User: The target is a bacterial MmcQ/YjbR family DNA-binding protein.

Target sequence: MKKPIAFSFVLDELFSIHPTVKPMFGCHAIYHGEKIVLITRNKPEHAYDNGVWVATTPEHHDSLKSEFPSLRSINLFGSKETAWQNIPAEADDFEEAVLKACAHICKGDKRIGKIPKAKKRKKS

Starting nanobody, numbered sequentially along the chain: QVQLQESGGGLVQPGGSLRLSCAASGTLSDIIFMGWYRQAPGKERELVASIFADGSTDYAESVEGRFTISRDNVKNTLYLQMNSLKPEDTAMYYCRDILEDSWGQGTQVTVSS

A model of the two together, with the target as the first chain:
């Protein structure tokens, strides 16, 4: 039986932008067009990193953390500080924070989402 | 920003082994989903092996049991160990950051007697 999408309520909240989903090893990458915006993870291993991972860059961390106090780096990446930031599943405000992040994505918040560089290369 | 460069290709006899390396010029800790692809002459590029940030792996059926993908975050390097090589493994091999869709320039593997 296929694994369910972790925290699938995210897809309901993003309905208006017509998100697409790519499964990967028990996680799911969520796209708005060519832009990856979120990864959802809920696995028994490394549960500290379970949650909704927000595609962002370090320049936006301070402003995002002021709105999302539980936001933290992803230990699985092996660095103390990571570009992608997690809204942890264990946070008391997890669902509220994820709903707020989805609202920002729907409004076109420039701090969230990445266009892969290879999408701009010439086709062969 | 990550730049990828493959090495370790070459000419090998059937049954031989090679280890490909992919050096990343950023940190692998920000690279979530990596893969090795290959392209044989006249064929389309195909996925050979992939590895996720948590160490989970997946392999093409044609290489399962013979190839092993791994990563070393200290050396900032992705590896493909290729054992029991066959002539049909002859191809240009590329490493890829799958989520960013970034590719290396490739390294040639030729398996011939």
């Amino acid at each position: 039986m296929k694994k369910p999408i972790a925290f699938s309520f995210v897809l309901d909240e993003l309905f208006s932008i017509h998100p697409t989903v790519k499964p990967m090893f028990g996680c799911h990458a969520i796209y708005h067009g060519e832009k990856i915006v979120l990864i959802t993870r809920n696995k028994p291993e490394h549960a500290y990193d379970n949650g909704v991972w927000v595609a962002t860059t370090p320049e936006h961390h301070d402003s995002l953390k002021s709105e999302f106090p539980s936001l933290r780096s992803i230990n699985l990446f092996g660095s103390k500080e990571t570009a992608w930031q997690n809204i942890p599943a264990e946070a008391d405000d997890f669902e509220e924070a994820v709903l707020k992040a989805c609202a920002h994505i729907c409004k076109g918040d420039k701090r969230i989402g990445k266009i892969p560089k290879a999408k701009k290369r010439k086709k062969s | 920003q990550v730049q990828l460069q493959e090495s370790g290709g070459g000419l090998v006899q059937p049954g031989g082994s090679l280890r490909l390396s992919c050096a990343a010029s950023g940190t692998l800790s920000d690279i979530i989903f990596m893969g090795w692809y290959r392209q044989a002459p006249g064929k389309e590029r195909e996925l050979v092996a992939s590895i996720f940030a948590d160490g989970s792996t997946d392999y093409a059926e044609s290489v399962e049991g013979r190839f092993t993908i791994s990563r070393d975050n200290v050396k900032n390097t992705l590896y493909l160990q290729m054992n029991s090589l066959k002539p049909e493994d002859t191809a240009m091999y590329y490493c890829r950051d799958i989520l960013e869709d970034s590719w290396g320039q490739g390294t040639q593997v030729t398996v011939s007697s």

Reply: All structures and effects on binding here are model predictions, and none has been measured.

User: What does Glu100Ile do in the binder's CDR3?

Reply: The starting design has no reliable placement on the target, so Glu100 has no known partners. Predicted binding is weaker with isoleucine. The variant is also unplaced, so contacts cannot explain the result, and the starting design remains the baseline.

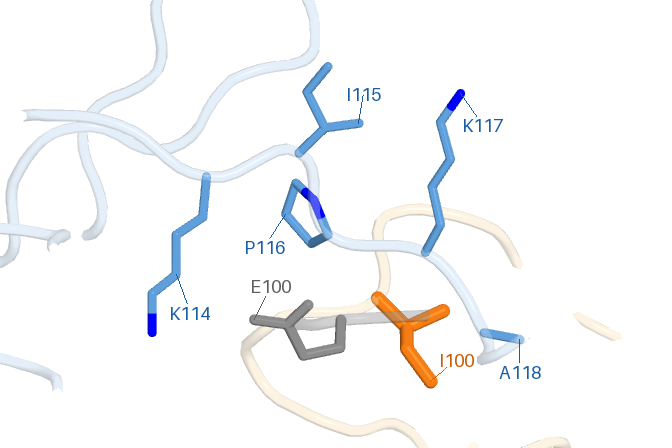
Glu100Ile near target Lys114, Pro116 and Lys117, with the old side chain gray, the new one orange and target residues blue. In every panel, a dashed line is a polar contact in that particular model; some don't hold up in repeat predictions, and the text doesn't count them.

User: What about Ser50Leu in CDR2 with Ile98Phe in CDR3?

Reply: Neither original residue has trustworthy contacts. The pair is predicted to be harmful and is dropped. Both substitutions add hydrophobic bulk, but no dependable binding arrangement emerges.

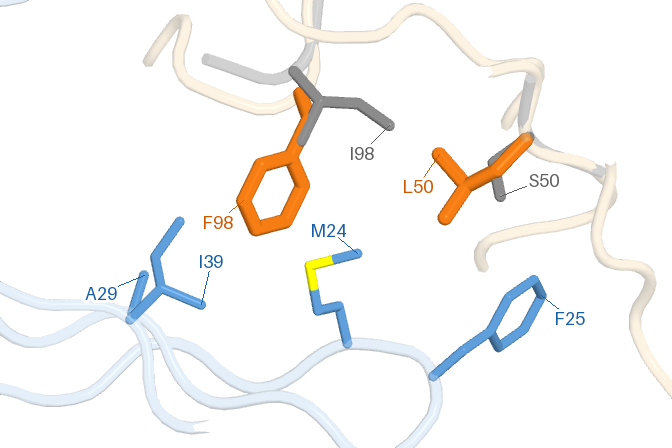
Ser50Leu and Ile98Phe with target Met24, Phe25 and Ile39, the old binder laid onto the new pose.

User: And Leu99Pro in CDR3?

Reply: What Leu99 touches is uncertain in this baseline. Proline gives weaker predicted binding and is not kept. It restricts the backbone, though with the complex unresolved, any role for that is a guess.

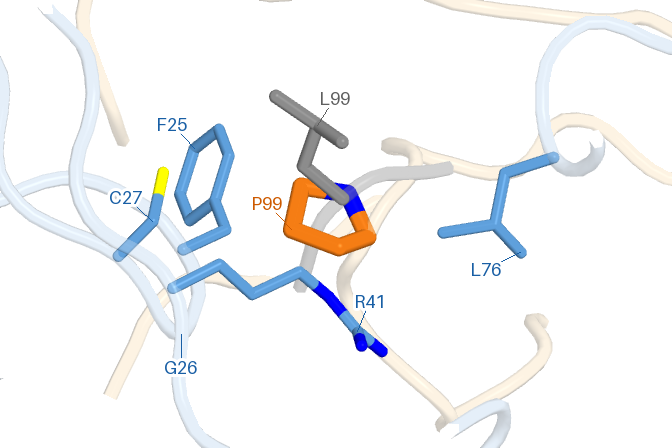
Leu99Pro with target Phe25, Cys27 and Leu76, the old binder laid onto the new pose.

User: How do Asp54Glu and Ser56Gly fare in CDR2?

Reply: Neither Asp54 nor Ser56 can be assigned a partner. Predicted binding weakens, and the baseline stays. A longer acid and a more flexible backbone leave the binder's position in doubt.

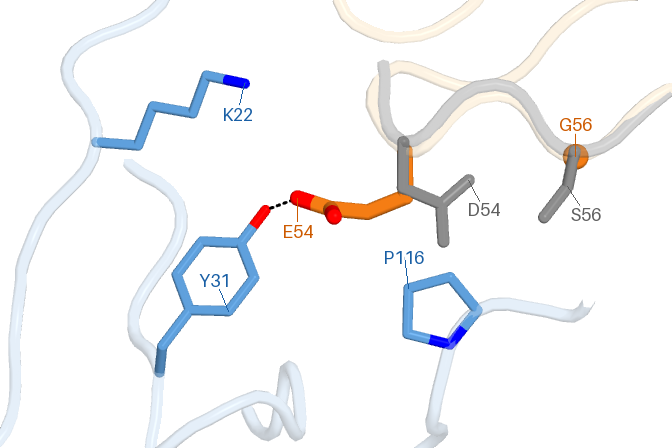
Asp54Glu and Ser56Gly with target Lys22, Tyr31 and Pro116, the old binder laid onto the new pose.

User: Suppose the CDR2 substitution is Phe52Met.

Reply: The contacts of Phe52 are unknown here. Trading its ring for a flexible chain is predicted to be harmful, so phenylalanine stays. No credible structure shows why.

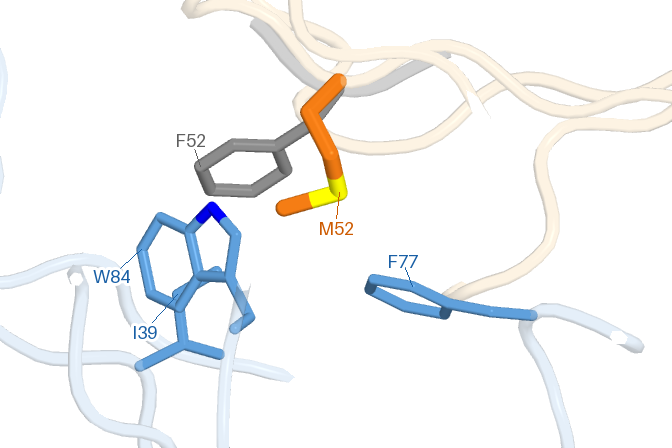
Phe52Met with target Ile39, Phe77 and Trp84, the old binder laid onto the new pose.

User: What happens with Phe33Val in CDR1 plus Ser102Met in CDR3?

Reply: Both start without established partners. The variant has weaker predicted binding and is set aside. Its docking is uncertain too, and the two effects cannot be separated.

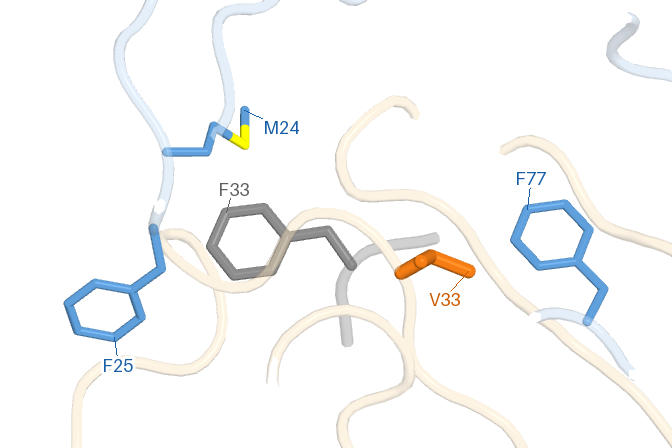
Phe33Val with target Met24, Phe25 and Phe77.

User: How about Ile32Asp in CDR1?

Reply: Ile32 has no dependable contacts to compare. Aspartate is predicted to be harmful and is discarded. A charge could be costly at a hydrophobic position, but the model cannot place the binder well enough to tell.

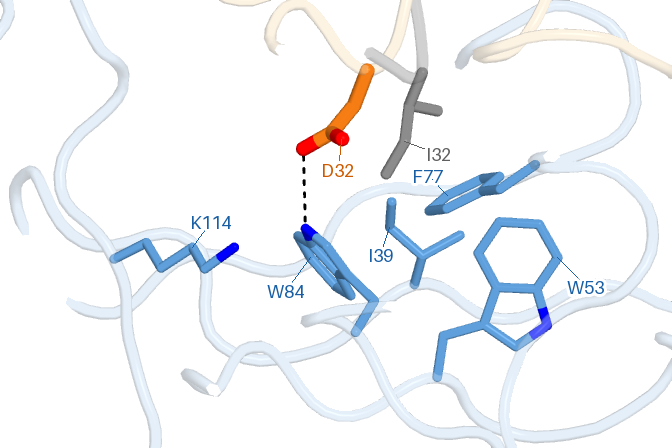
Ile32Asp with target Trp53, Phe77 and Trp84.

User: Does Ile51Leu in CDR2 matter?

Reply: Ile51 has no identifiable partner. Predicted binding is weaker, although only the side chain's branching changes. The variant stays unplaced, the cause is unclear, and the baseline is unchanged.

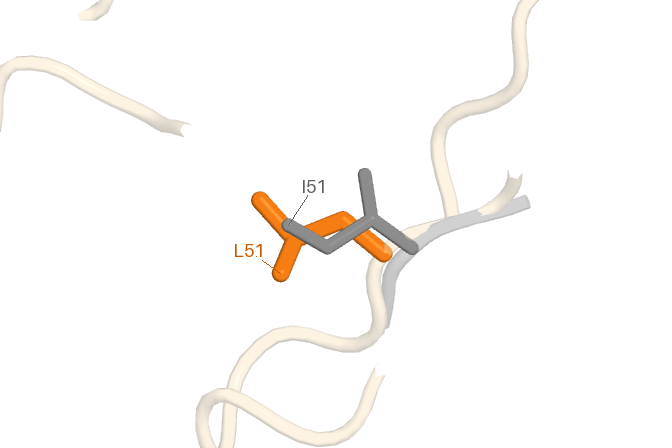
Ile51Leu, with no target residue close enough to be drawn.

User: What do Asp54Thr and Asp58Glu do together in CDR2?

Reply: Neither aspartate has reliable contacts. With this pair, predicted binding is far stronger, and the variant becomes the baseline.

The binder now takes a defined position. Thr54 rests against target Leu76 and hydrogen bonds to its backbone, while Glu58 lies against target Phe25 and forms a salt bridge with Lys43. Threonine plausibly suits a spot needing both a hydrogen bond and some nonpolar surface, and glutamate's extra length may help it reach the lysine. Neither substitution can take the credit alone.

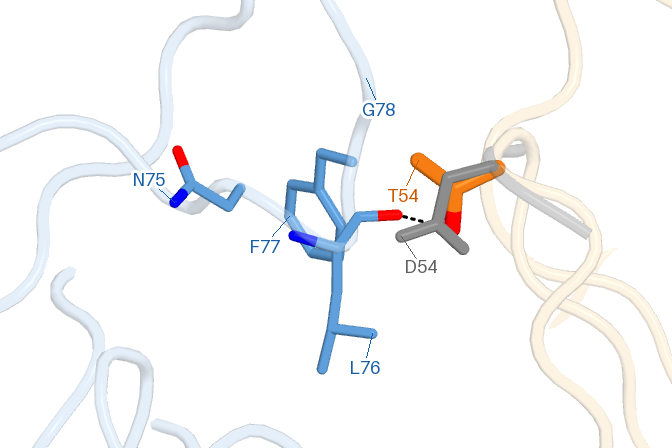
Asp54Thr with target Asn75, Leu76 and Phe77, the old binder laid onto the new pose.

User: Glu58 meets target Phe25 and Lys43, and its neighbor Tyr59 grazes Phe25. What about Glu58Leu with Tyr59Phe?

Reply: The pair is predicted to be very harmful and is rejected. The binder no longer docks convincingly. Leucine cannot form the salt bridge, which is a likely cause, though this variant also removes the tyrosine hydroxyl.

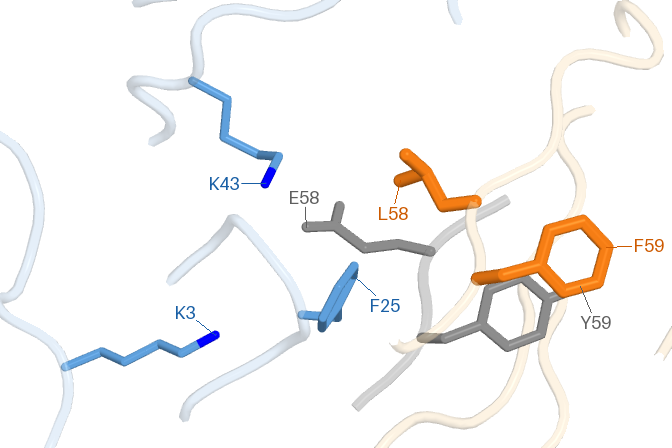
Glu58Leu and Tyr59Phe with target Lys3, Phe25 and Lys43.

User: Binder Ile32 now sits against target Phe77 and Thr82. What does Ile32Leu do?

Reply: Predicted binding is stronger, and Leu32 joins Thr54 and Glu58 in the baseline. Leucine keeps the same partners, and binder Ala53 gains contact with target Phe77. Moving the branch away from the backbone may let CDR1 and CDR2 settle more closely around that ring.

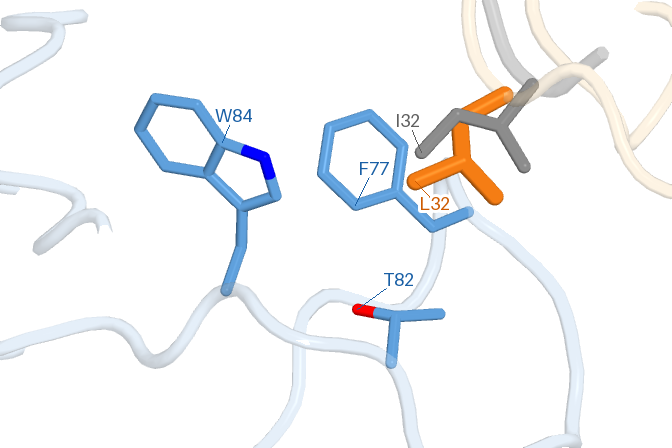
Ile32Leu with target Phe77, Thr82 and Trp84.

User: Consider Glu58Pro with Leu99Lys. Glu58 contacts target Phe25 and Lys43, while Leu99 lies against Phe77 and Trp84.

Reply: Predicted binding is far weaker, so the baseline stands. The model can no longer position the binder reliably. Proline gives up the salt bridge and constrains the backbone, while lysine would bring a charge to an aromatic patch. Either or both could be responsible.

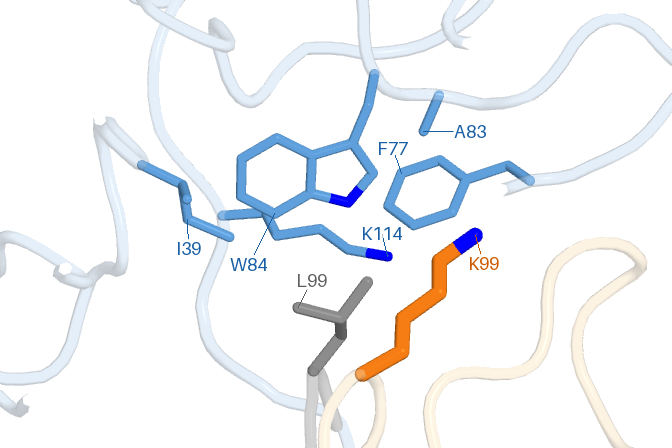
Leu99Lys with target Ile39, Phe77 and Trp84, the variant laid onto the earlier design's pose.

User: And Leu32Val with Leu99Ile? Both leucines touch target Phe77, with Leu32 also reaching Thr82 and Leu99 reaching Trp84.

Reply: This combination is predicted to be harmful, and both leucines stay. Ile99 keeps the same partners, but the shorter Val32 holds only Phe77 and loses Thr82. That lost reach may account for the decline, although isoleucine's different shape could contribute.

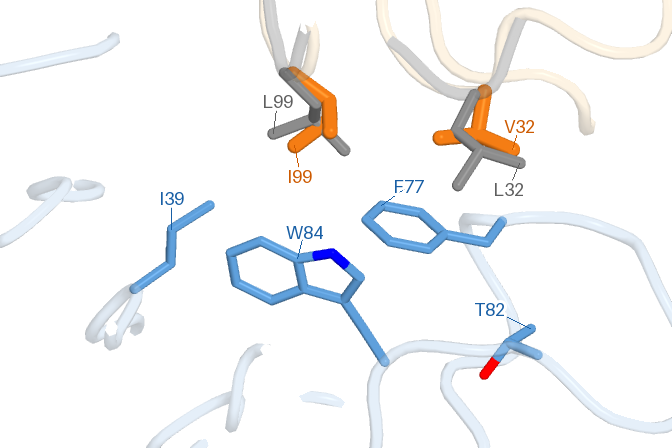
Leu32Val and Leu99Ile with target Phe77, Thr82 and Trp84.

User: What comes of Phe52Trp with Ser102Arg? Phe52 nestles against target Trp53, Leu76 and Phe77, and Ser102 just brushes Ala118.

Reply: Predicted binding is about the same, and the baseline is retained. Trp52 keeps those partners and adds target Cys27, while Arg102 makes fuller contact with Ala118. Binder Arg96 also loses its close approach to the similarly charged target Lys22. The larger side chains seem to fit, but the contacts do not explain why nothing is gained.

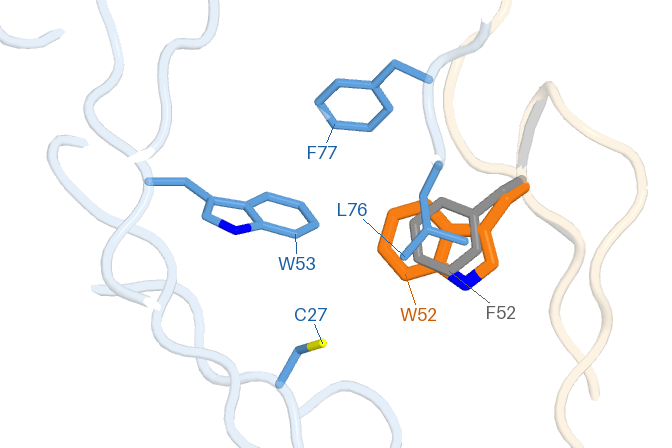
Phe52Trp with target Cys27, Trp53, Leu76 and Phe77.

User: How does Ile98Val with Glu100Asp turn out? Ile98 skims target Met24. Glu100 forms a salt bridge with target Lys114, lies against Lys117 and hydrogen bonds to its backbone, and makes a backbone-to-backbone hydrogen bond with Ala118.

Reply: The predicted effect is severely harmful, and neither substitution is kept. Val98 sits more fully against Met24, and Asp100 keeps its Lys117 interactions, but the Lys114 salt bridge and Ala118 hydrogen bond disappear. Binder Asp101 gains a salt bridge with target Lys22 and loses packing against Lys119.

Aspartate may be too short to reach Lys114 while holding the loop in place, though a contribution from Val98 cannot be excluded.

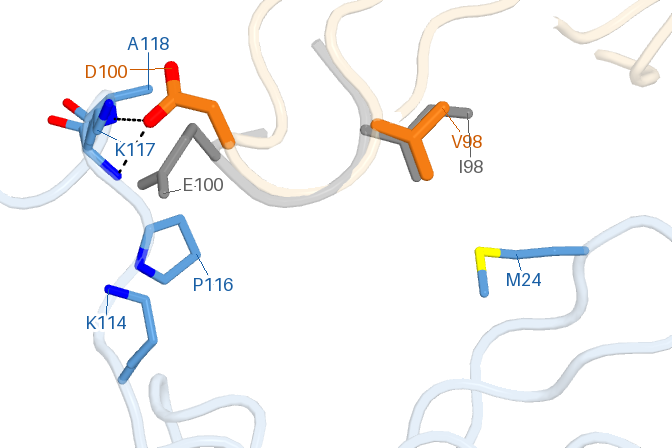
Ile98Val and Glu100Asp with target Met24, Lys114, Lys117 and Ala118.

User: Binder Ser56 touches target His46 and hydrogen bonds to it. What about Ser56Lys?

Reply: Lysine weakens predicted binding, so serine stays. Lys56 lies along target His46 and Leu76 but lacks the hydrogen bond, and binder Ala53 loses contact with target Phe77. The long side chain probably nudges CDR2 out of a fit that a small hydroxyl group supports.

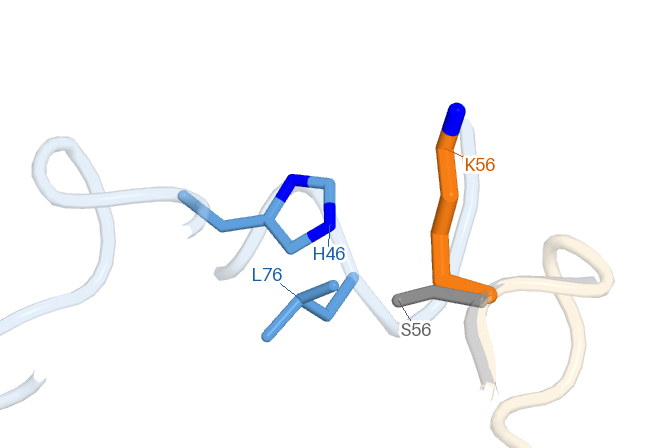
Ser56Lys with target His46 and Leu76.

User: Binder Asp101 contacts target Pro116 and Lys119, forming a salt bridge with the lysine. What does Asp101Glu change?

Reply: It is predicted to be harmless, with no clear gain, and is not carried forward. Glu101 keeps the Pro116 contact and Lys119 salt bridge, adds a salt bridge to target Lys22, and both touches and hydrogen bonds to Tyr31. Either acid seems to suit these lysine-rich surroundings. The costs of shedding water and ordering a longer side chain may offset the extra interactions.

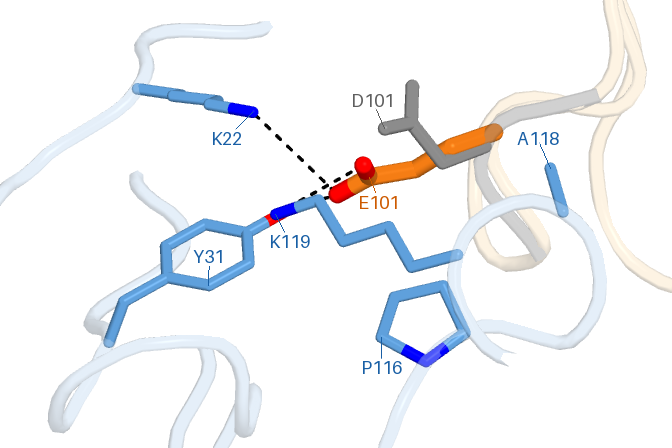
Asp101Glu with target Lys22, Tyr31, Pro116 and Lys119.

User: What about Tyr59Phe alone, where the tyrosine only grazes target Phe25?

Reply: Predicted binding is essentially unchanged, and the baseline keeps tyrosine. Phe59 makes the same marginal contact, so the hydroxyl appears dispensable. This points to Glu58Leu as the likely problem in the earlier pair, although that baseline still had Ile32.

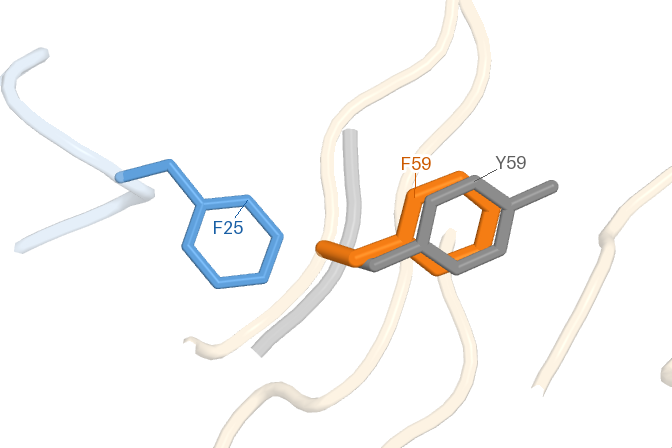
Tyr59Phe with target Phe25.

User: And Leu99Phe with Asp101Gly? Leu99 rests on target Phe77 and Trp84, while Asp101 contacts Pro116 and pairs with Lys119.

Reply: Predicted binding is much weaker, and the variant is dropped. Phe99 keeps both aromatic partners and adds target Met24 and Ile39, but Gly101 loses Pro116 and Lys119 and only brushes Ala118. Binder Ala60 leaves target Phe25, and binder Arg96 no longer sits close to target Lys22.

Losing the acid and loosening the loop may outweigh the added packing, or the larger ring may displace the binder. The pair cannot distinguish these explanations.

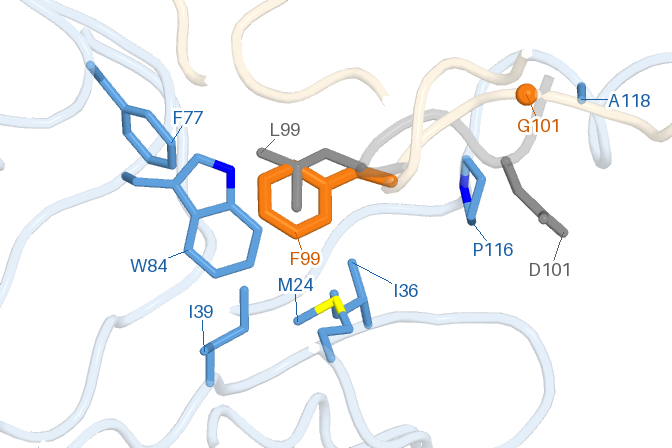
Leu99Phe and Asp101Gly with target Met24, Ile39, Phe77, Trp84 and Pro116.

User: Which design is best overall?

Reply: The baseline carrying Ile32Leu, Asp54Thr and Asp58Glu. Its predicted binding is far stronger than that of the starting design, and its modelled interface is moderately confident.

Final sequence: QVQLQESGGGLVQPGGSLRLSCAASGTLSDILFMGWYRQAPGKERELVASIFATGSTEYAESVEGRFTISRDNVKNTLYLQMNSLKPEDTAMYYCRDILEDSWGQGTQVTVSS

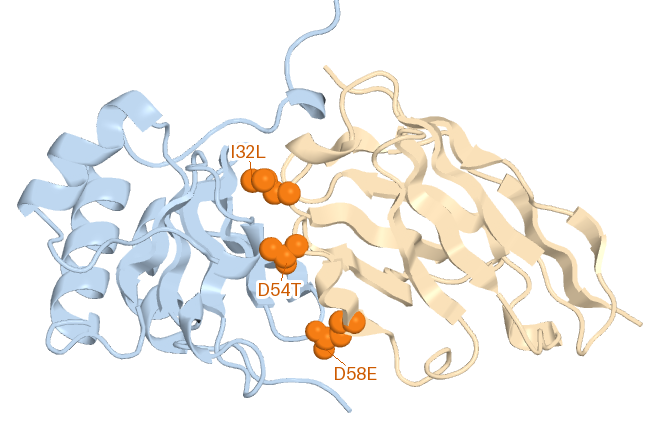
The whole final complex, with the target pale blue, the binder pale orange and the side chains that differ from the start as orange spheres.

User: What does this target want from a binder?

Reply: The predictions favor hydrophobic packing flanked by well-placed acids. Binder Leu32, Phe52, Ala53 and Leu99 gather around target Phe77, with Phe52 also meeting Trp53 and Leu76, and Leu99 meeting Trp84. Leucine is the preferred residue tried at 32, and 52 appears to accept either phenylalanine or tryptophan. Binder Phe33, Leu47, Ser50 and Ala60 cover a second patch at target Met24 and Phe25.

In CDR2, small hydroxyl-bearing side chains are favored, with Thr54 bonding to the backbone of target Leu76 and Ser56 to His46. The acids face target lysines: glutamate at 58 for Lys43, glutamate at 100 for Lys114, and either acid at 101 for Lys119.

The predictions argue against lysine at 56. They also caution against removing those acids, shortening 32 or 100, or putting a charge at 99, though that evidence from the docked designs comes from paired substitutions. Added contacts alone are a poor guide, since several variants gain them without stronger predicted binding.